Nanobody replacements against a UPF0235 protein

The target is UPF0235 protein UV38_C0003G0035, from unclassified Candidatus Dependentiae.

Target sequence: MASRNFMKITIKVIPRSGRQLFSLTKEGVLKCYLQSPPEGGRANKELIDQLSEALDIPRRAMCIVQGATSRTKVVEIEGLVSIDEVWERLGLGLQKTIV

Starting nanobody, the first reference, numbered sequentially like the target: QVQLQESGGGLVQAGGSLRLSCATSTHLSSKYKMAWFRQAPGKEREFVAVLFLDGGSTDYANSVKNRFTISRDNAKNTVYLQMNSLKPEDTAVYYCAAARKFLPPDNEYNYVNWGQGTQVTVSS

Folding the sequences together gives this model.
Amino acid sequence: MASRNFMKITIKVIPRSGRQLFSLTKEGVLKCYLQSPPEGGRANKELIDQLSEALDIPRRAMCIVQGATSRTKVVEIEGLVSIDEVWERLGLGLQKTIV
Amino acid sequence: QVQLQESGGGLVQAGGSLRLSCATSTHLSSKYKMAWFRQAPGKEREFVAVLFLDGGSTDYANSVKNRFTISRDNAKNTVYLQMNSLKPEDTAVYYCAAARKFLPPDNEYNYVNWGQGTQVTVSS
């Protein structure tokens, strides 16, 4: 099977949060706040579930390719999602441009 | 694109109550949150309250906590702000806003859909 339209995003996971949110720092670091504790696969499963919901991409189209046991993870996403589309789906769709 | 329309503003004496309404042009799914912000003359727009549409959780600015209540009527695509024990410092234009739920709710720049605003004036 030929690989097409894969995208990697780097995400810093913040476990044991009261609310599941994404945050983008001025430096361009994407944070994902999860309710799960940091142990095992629960945080990783929750991360993929939250990305799937936020990006409207099936869970099976995503996998953690780096940092499975680290708070900084690289997620590979199959599909036509550009980084600009990621921002839009998270809620940064623009009434005005943010520098 | 969803359009938002605020109503219910007006003049009220301190200690009084008002209920603001925000109607949306379409149904917003559970992936959305709706919020109220306010702006007094010469001041920056500030967060007042948020309602998450995926389970009804809410949050409030400390200045309005226990006096204001955000709620929704799913049948009418309408979110409300019940404002009780009003103070002169609550005088502002109140704005309804909507966004997908995935970013922090208290930052005005995370909202892309805004109403035109409704004036609330609290006299002493």

All structures and binding effects described here are computed predictions, and none has been measured.

True or false: the candidate with F102L in the nanobody's CDR3 loop is predicted to bind less tightly than the reference? True, and by a wide margin. In the reference, F102 forms a backbone hydrogen bond with target F22 and rests against target E53, A54 and L90. With leucine, the complex cannot be modelled reliably. The smaller side chain may fill that space poorly while the rest of the loop is unchanged. The starting design remains the reference.

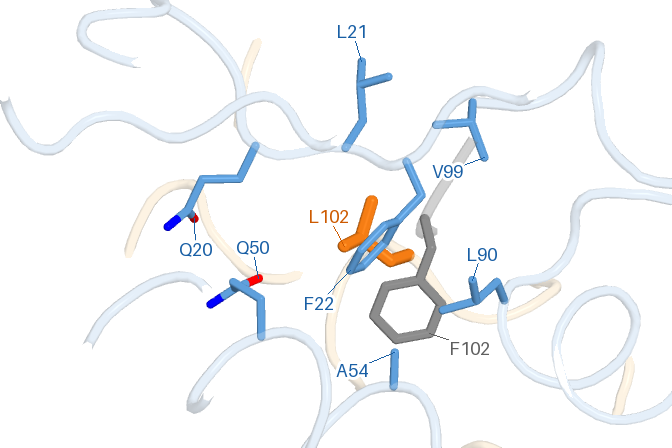
F102L near target F22, A54 and L90, with the old side chain in gray, the new one in orange and target residues in blue. Throughout, dashed lines are the polar contacts of just the one model drawn; some don't hold up in repeat predictions, and the text doesn't count them.

Does P104L, also in CDR3, improve predicted binding, or is it a liability? It is a liability. P104 only grazes target L21 and F22, yet the leucine candidate has no dependable binding arrangement. Proline restricts the backbone, so it may be helping to shape this version of the loop. The replacement is set aside.

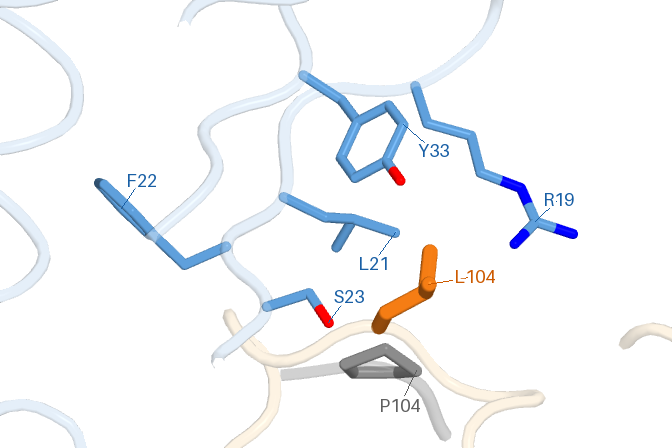
P104L beside target L21, F22, S23 and Y33.

Is it true that S57F, in CDR2, would leave predicted binding unaffected? No, binding is expected to drop. The hydroxyl of S57 can serve as a hydrogen-bond partner, and in the reference this serine bonds with R19 in a target loop. Phenylalanine is bulkier and has no polar group in its side chain, which may explain why the candidate cannot be placed with confidence. Serine stays.

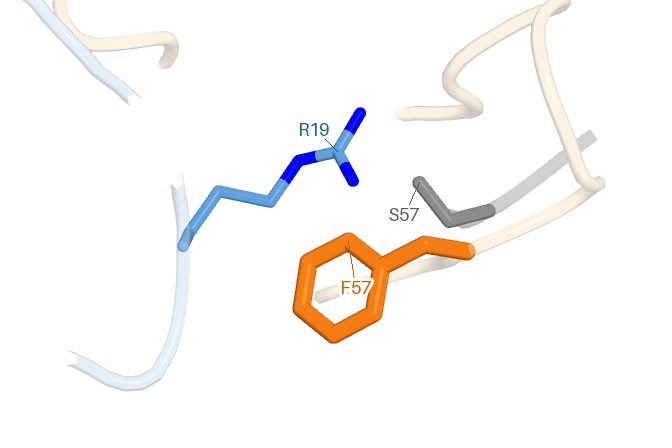
S57F with target R19.

Does F102L+P104L+N107S, all in CDR3, bring about stronger predicted binding than the reference has? Yes, stronger binding results, and the nanobody shifts on the target. L102 keeps the backbone hydrogen bond with target F22 and the contact with A54, and now leans on F22 in place of E53 and L90. L104 adds its own backbone hydrogen bond with F22 and lies against target S23 and Y33. Position 107 has no lasting contact before or after.

Elsewhere, nanobody Y109 comes to rest on target K26, and nanobody N110 hydrogen-bonds to target S23 and the backbone of L24. In exchange, nanobody K31 loses its hydrogen bond to the target's E53 backbone and its salt bridge with D56, and nanobody F52 leaves target R19. Unlike proline, leucine has a backbone NH, which may help the loop pair with the target strand. Still, each leucine replacement is harmful alone and N107S is not tested separately, so the gain belongs to the combination. This candidate becomes the reference.

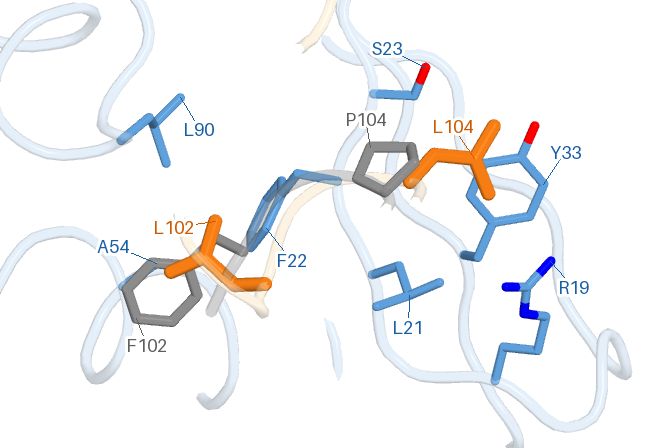
F102L+P104L among target F22, S23, Y33, A54 and L90.

True or false: the V112A candidate is predicted to bind less tightly than the reference? False; it binds more tightly in the model. This CDR3 position touches L92, in a target loop, as either valine or alanine, so the contacts do not account for the gain. Perhaps a methyl group supplies enough nonpolar surface with less crowding. V112A is carried into the reference.

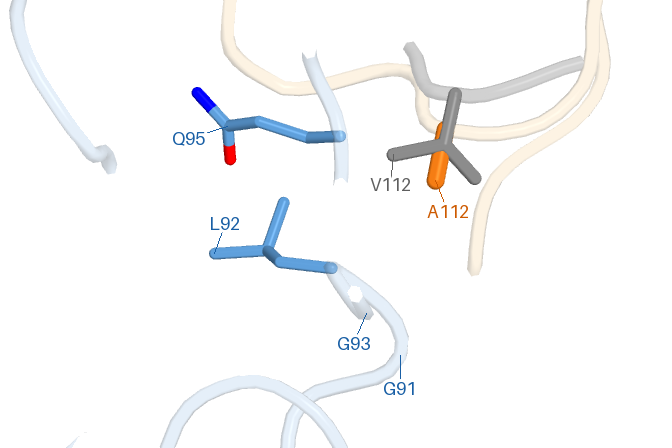
V112A next to target G91, L92 and G93.

Is N110D, in CDR3, an improvement to predicted binding or a liability? It is a severe liability. N110 sits against target S23 and hydrogen-bonds both to that residue and to the backbone of L24. The aspartate candidate yields no trustworthy complex. Aspartate has nearly the same shape, but it carries a negative charge and lacks the amide's ability to donate hydrogen bonds, and either difference could upset this site. Asparagine is retained.

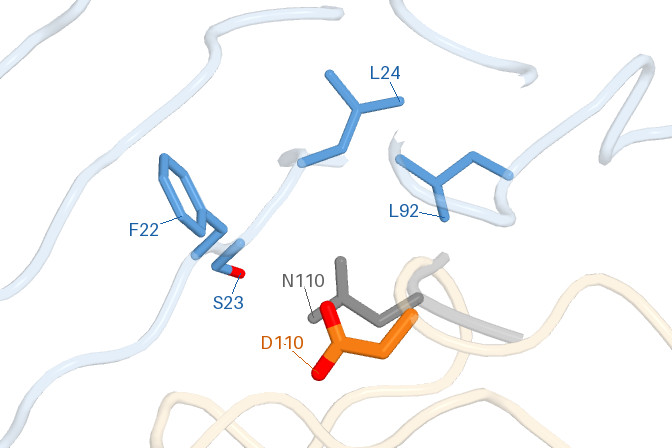
N110D, laid onto the reference pose, near target F22, S23, L24 and L92.

Would L102M leave predicted binding unaffected? No, binding is expected to fall. Methionine preserves the backbone hydrogen bond with target F22 and the contact with A54, but it lies against target L90 instead of F22. Nanobody Y109 also slips off target T25. Both leucine and methionine are hydrophobic, so the likely difference is shape, with branched leucine fitting between the target's strand and helix better than a longer, flexible chain. The reference keeps L102.

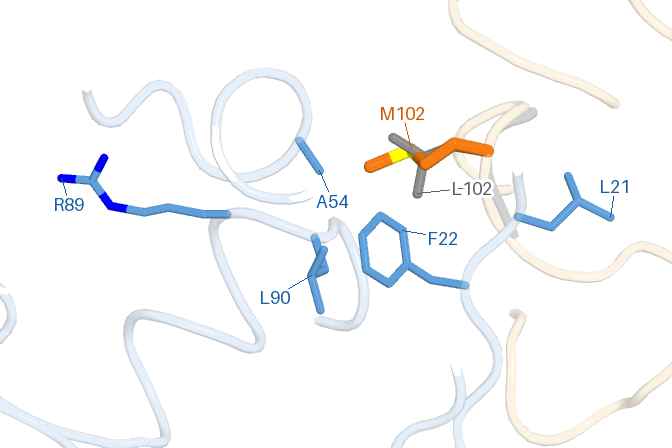
L102M with target F22, A54 and L90.

Does L103I+L104T+Y109N, within CDR3, produce stronger predicted binding than the reference? No, binding weakens sharply. In the reference, L103 nestles against target F22 and L92, while L104 bonds to the F22 backbone and touches S23. Y109 lies along target T25 and K26, with its backbone hydrogen-bonded to Q95. The candidate has no reliable pose to compare. Isoleucine and threonine branch close to the backbone, and asparagine removes an aromatic surface, but the damage cannot be assigned to any one replacement. None is kept.

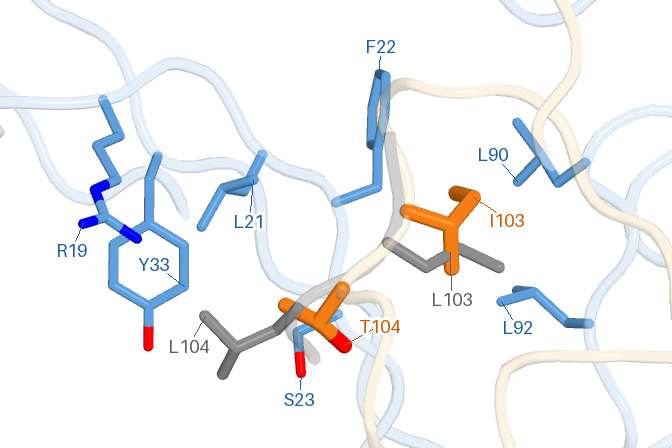
L103I+L104T near target F22, S23, Y33 and L92.

True or false: N110S is predicted to loosen binding relative to the reference? True, and greatly so. The hydrogen bonds from N110 to target S23 and the L24 backbone disappear, and serine merely brushes target L92. Serine can both donate and accept hydrogen bonds, but it is probably too short here. Taken with N110D, this suggests that the site needs both the reach and the neutral amide of asparagine. The reference is unchanged.

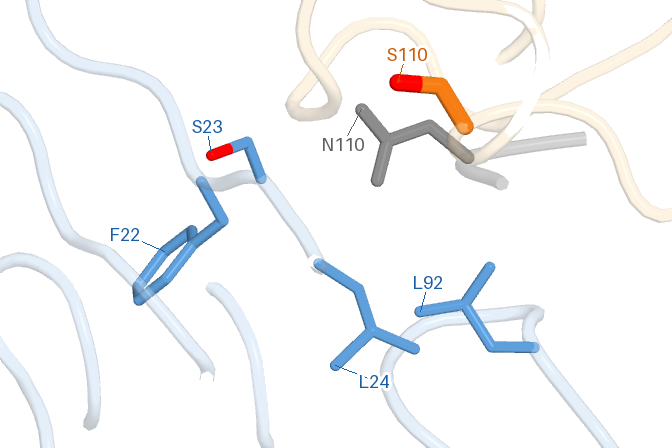
N110S with target S23, L24 and L92.

Does Y111F, in CDR3, help predicted binding, or does it hurt? It hurts badly. Y111 makes only glancing contact with target Q95, and F111 only glancing contact with target L92, which hardly explains so large a loss. The missing hydroxyl might support the loop's own conformation, though that is conjecture. Tyrosine stays.

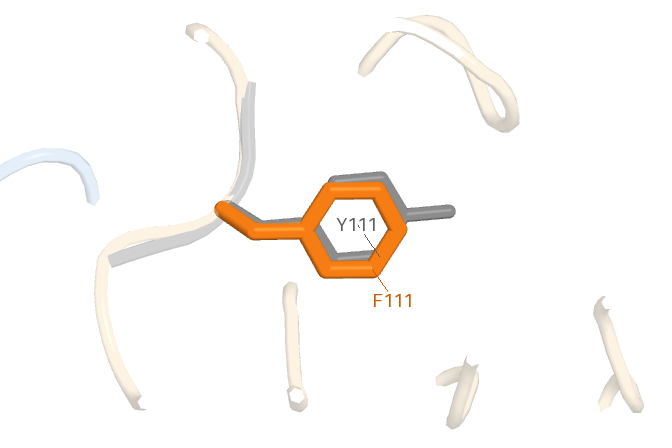
Y111F, with no target residue close enough to be drawn.

Is it true that F52Y, in CDR2, would make no difference to predicted binding? No, binding is expected to rise. Since the shift in pose, position 52 has had no persistent contact with the target, and tyrosine does not create one. Any benefit from the added hydroxyl is therefore presumably indirect, perhaps through the nanobody's own structure. F52Y joins the reference.

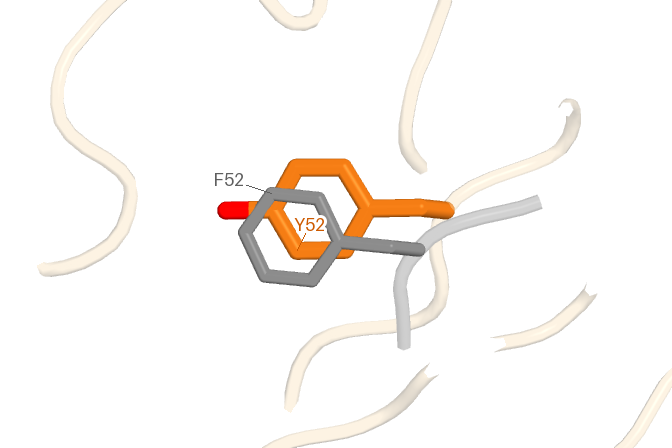
F52Y, with no target residue near enough to appear.

Does L103R bring about stronger predicted binding than that of the reference? No, binding becomes much weaker. L103 contacts target F22 and L92, both hydrophobic, whereas the arginine candidate finds no convincing placement. A long, positively charged side chain is probably a poor match for this patch, where burying it would cost favorable interactions with water. Leucine is retained.

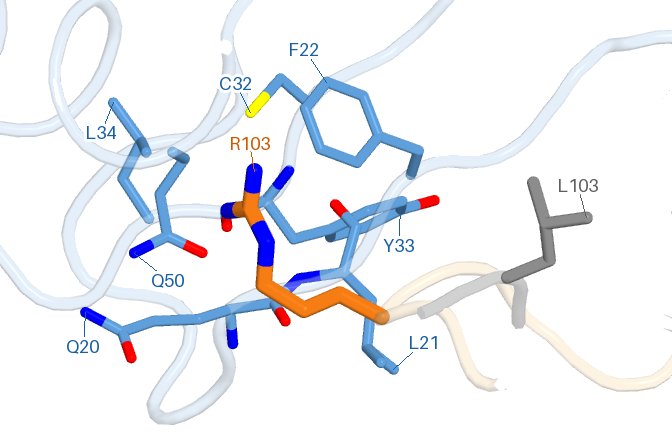
L103R, laid onto the reference pose, near target L21, F22, Y33 and L34.

True or false: the candidate with L102F+Y109H+N113Y in CDR3 is predicted to bind less tightly than the reference? True, far less tightly. Beforehand, L102 engages target F22 and A54, Y109 rests on target T25 and K26, and N113 has no regular partner on the target. Afterward, the complex is too uncertain for contacts to be read. Phenylalanine occupies position 102 in the starting design and might not suit the shifted pose, but the other two replacements could equally be responsible. All three are dropped.

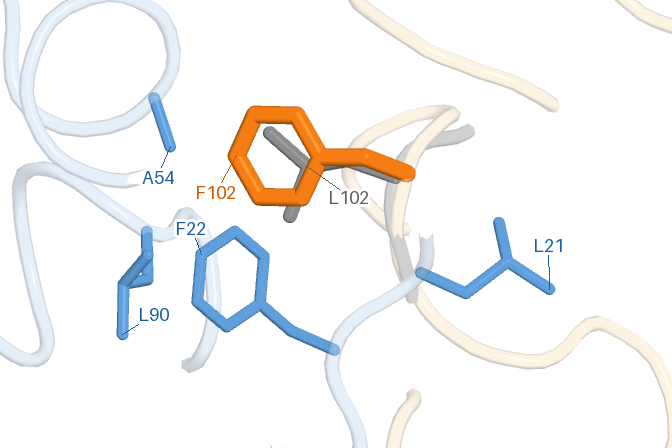
L102F near target L21, F22, A54 and L90.

Does L102T improve predicted binding, or is it a liability? It is a major liability. Threonine still forms the backbone hydrogen bond with target F22, but the snug contacts that leucine makes with F22 and A54 are gone. The backbone bond thus seems insufficient without a side chain large and nonpolar enough to fill the adjoining space. The reference keeps leucine.

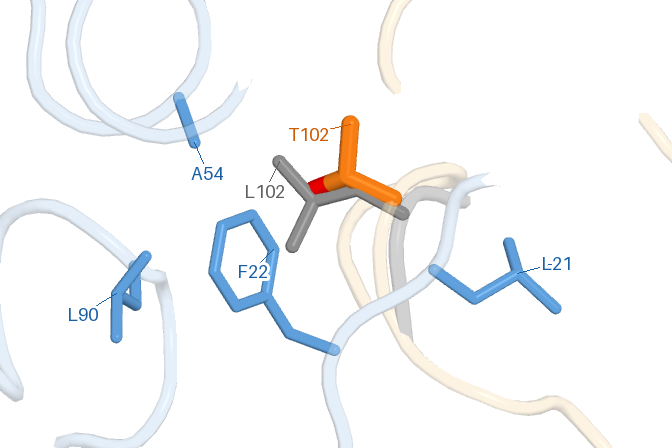
L102T beside target L21, F22, A54 and L90.

Is it true that Y109F would leave predicted binding unaffected? Yes, it is essentially unaffected. Phenylalanine stays against target K26, although it gives up tyrosine's contact with T25. An aromatic ring can lie along the hydrocarbon part of a lysine, and the hydroxyl appears dispensable here. This also suggests that losing T25 is not the main problem with L102M. With no clear gain, the reference retains Y109.

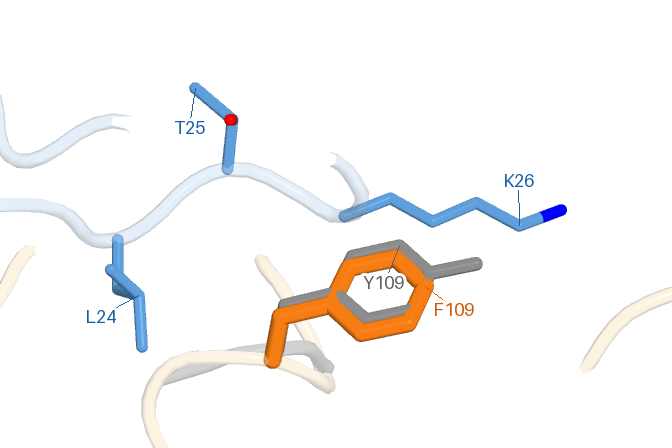
Y109F with target L24, T25 and K26.

Does L103V+L104I+Y109F give stronger predicted binding than the reference? No, binding is far weaker. V103 still touches target L92 but no longer reaches F22. I104 keeps the backbone hydrogen bond with F22 and the contact with S23, and F109 again holds K26 without T25. Nanobody N110 loses its hydrogen bond to target S23 and settles against L24 and L92, while nanobody A112 parts from L92. Because Y109F is neutral alone, suspicion falls on positions 103 and 104, especially the shorter valine, although neither replacement is isolated. The reference stands.

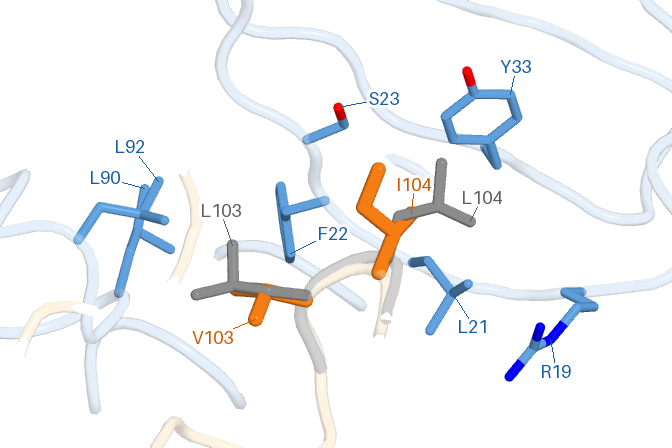
L103V+L104I among target F22, S23, Y33 and L92.

True or false: R100M+L102I+L103I, in CDR3, is predicted to bind less tightly than the reference? True, and the loss is large. In the reference, R100 hydrogen-bonds to the backbone of target R89, while L102 and L103 share target F22 and touch A54 and L92, respectively. No credible complex emerges for the candidate. Methionine cannot donate arginine's side-chain hydrogen bond, and the isoleucines move bulk toward the backbone, but their effects cannot be separated. These replacements are discarded.

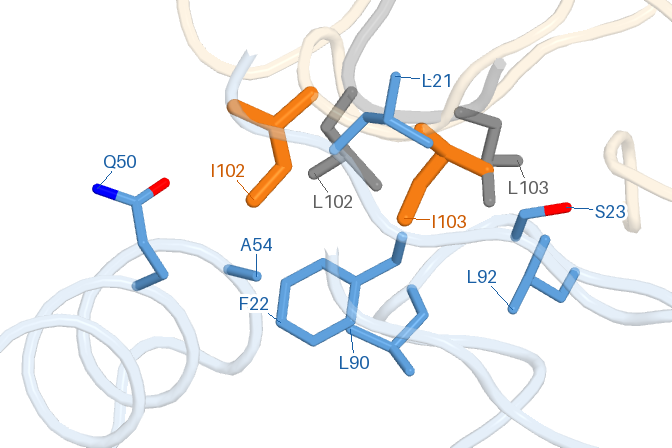
L102I+L103I near target F22, A54, L90 and L92.

The best design overall carries F52Y+F102L+P104L+N107S+V112A. It is predicted to bind far better than the starting nanobody, and its interface is modelled with confidence.

Its sequence is: QVQLQESGGGLVQAGGSLRLSCATSTHLSSKYKMAWFRQAPGKEREFVAVLYLDGGSTDYANSVKNRFTISRDNAKNTVYLQMNSLKPEDTAVYYCAAARKLLLPDSEYNYANWGQGTQVTVSS

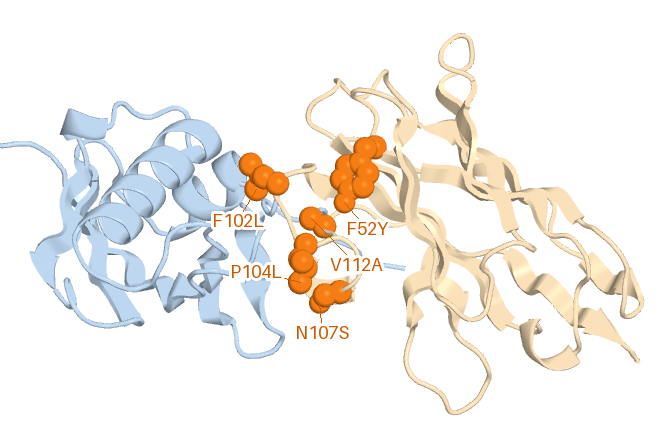
The whole final complex, with the target in pale blue, the nanobody in pale orange and side chains that differ from the start as orange spheres.

For this target, the predictions favor a CDR3 loop that pairs with the strand around target F22 through backbone hydrogen bonds from nanobody positions 102 and 104. They favor leucines at 102, 103 and 104 together, covering target F22, A54, L92 and S23, and asparagine at 110 to bond with target S23 and the L24 backbone. Position 109 accepts tyrosine or phenylalanine against target K26, and position 112 does better with alanine than valine beside target L92. R100 supplies a hydrogen bond to the target's R89 backbone, though its value is not tested alone. Tyrosine is preferred to phenylalanine at 52 and 111, for reasons the contacts do not reveal.

The predictions argue against threonine or methionine at 102, arginine at 103, and aspartate or serine at 110. Every combination that puts isoleucine, valine or threonine into the leucine stretch also fares badly. That stretch is best treated as a unit, since the leucines at 102 and 104 each weaken predicted binding alone and help only when introduced together, in a candidate that also carries N107S.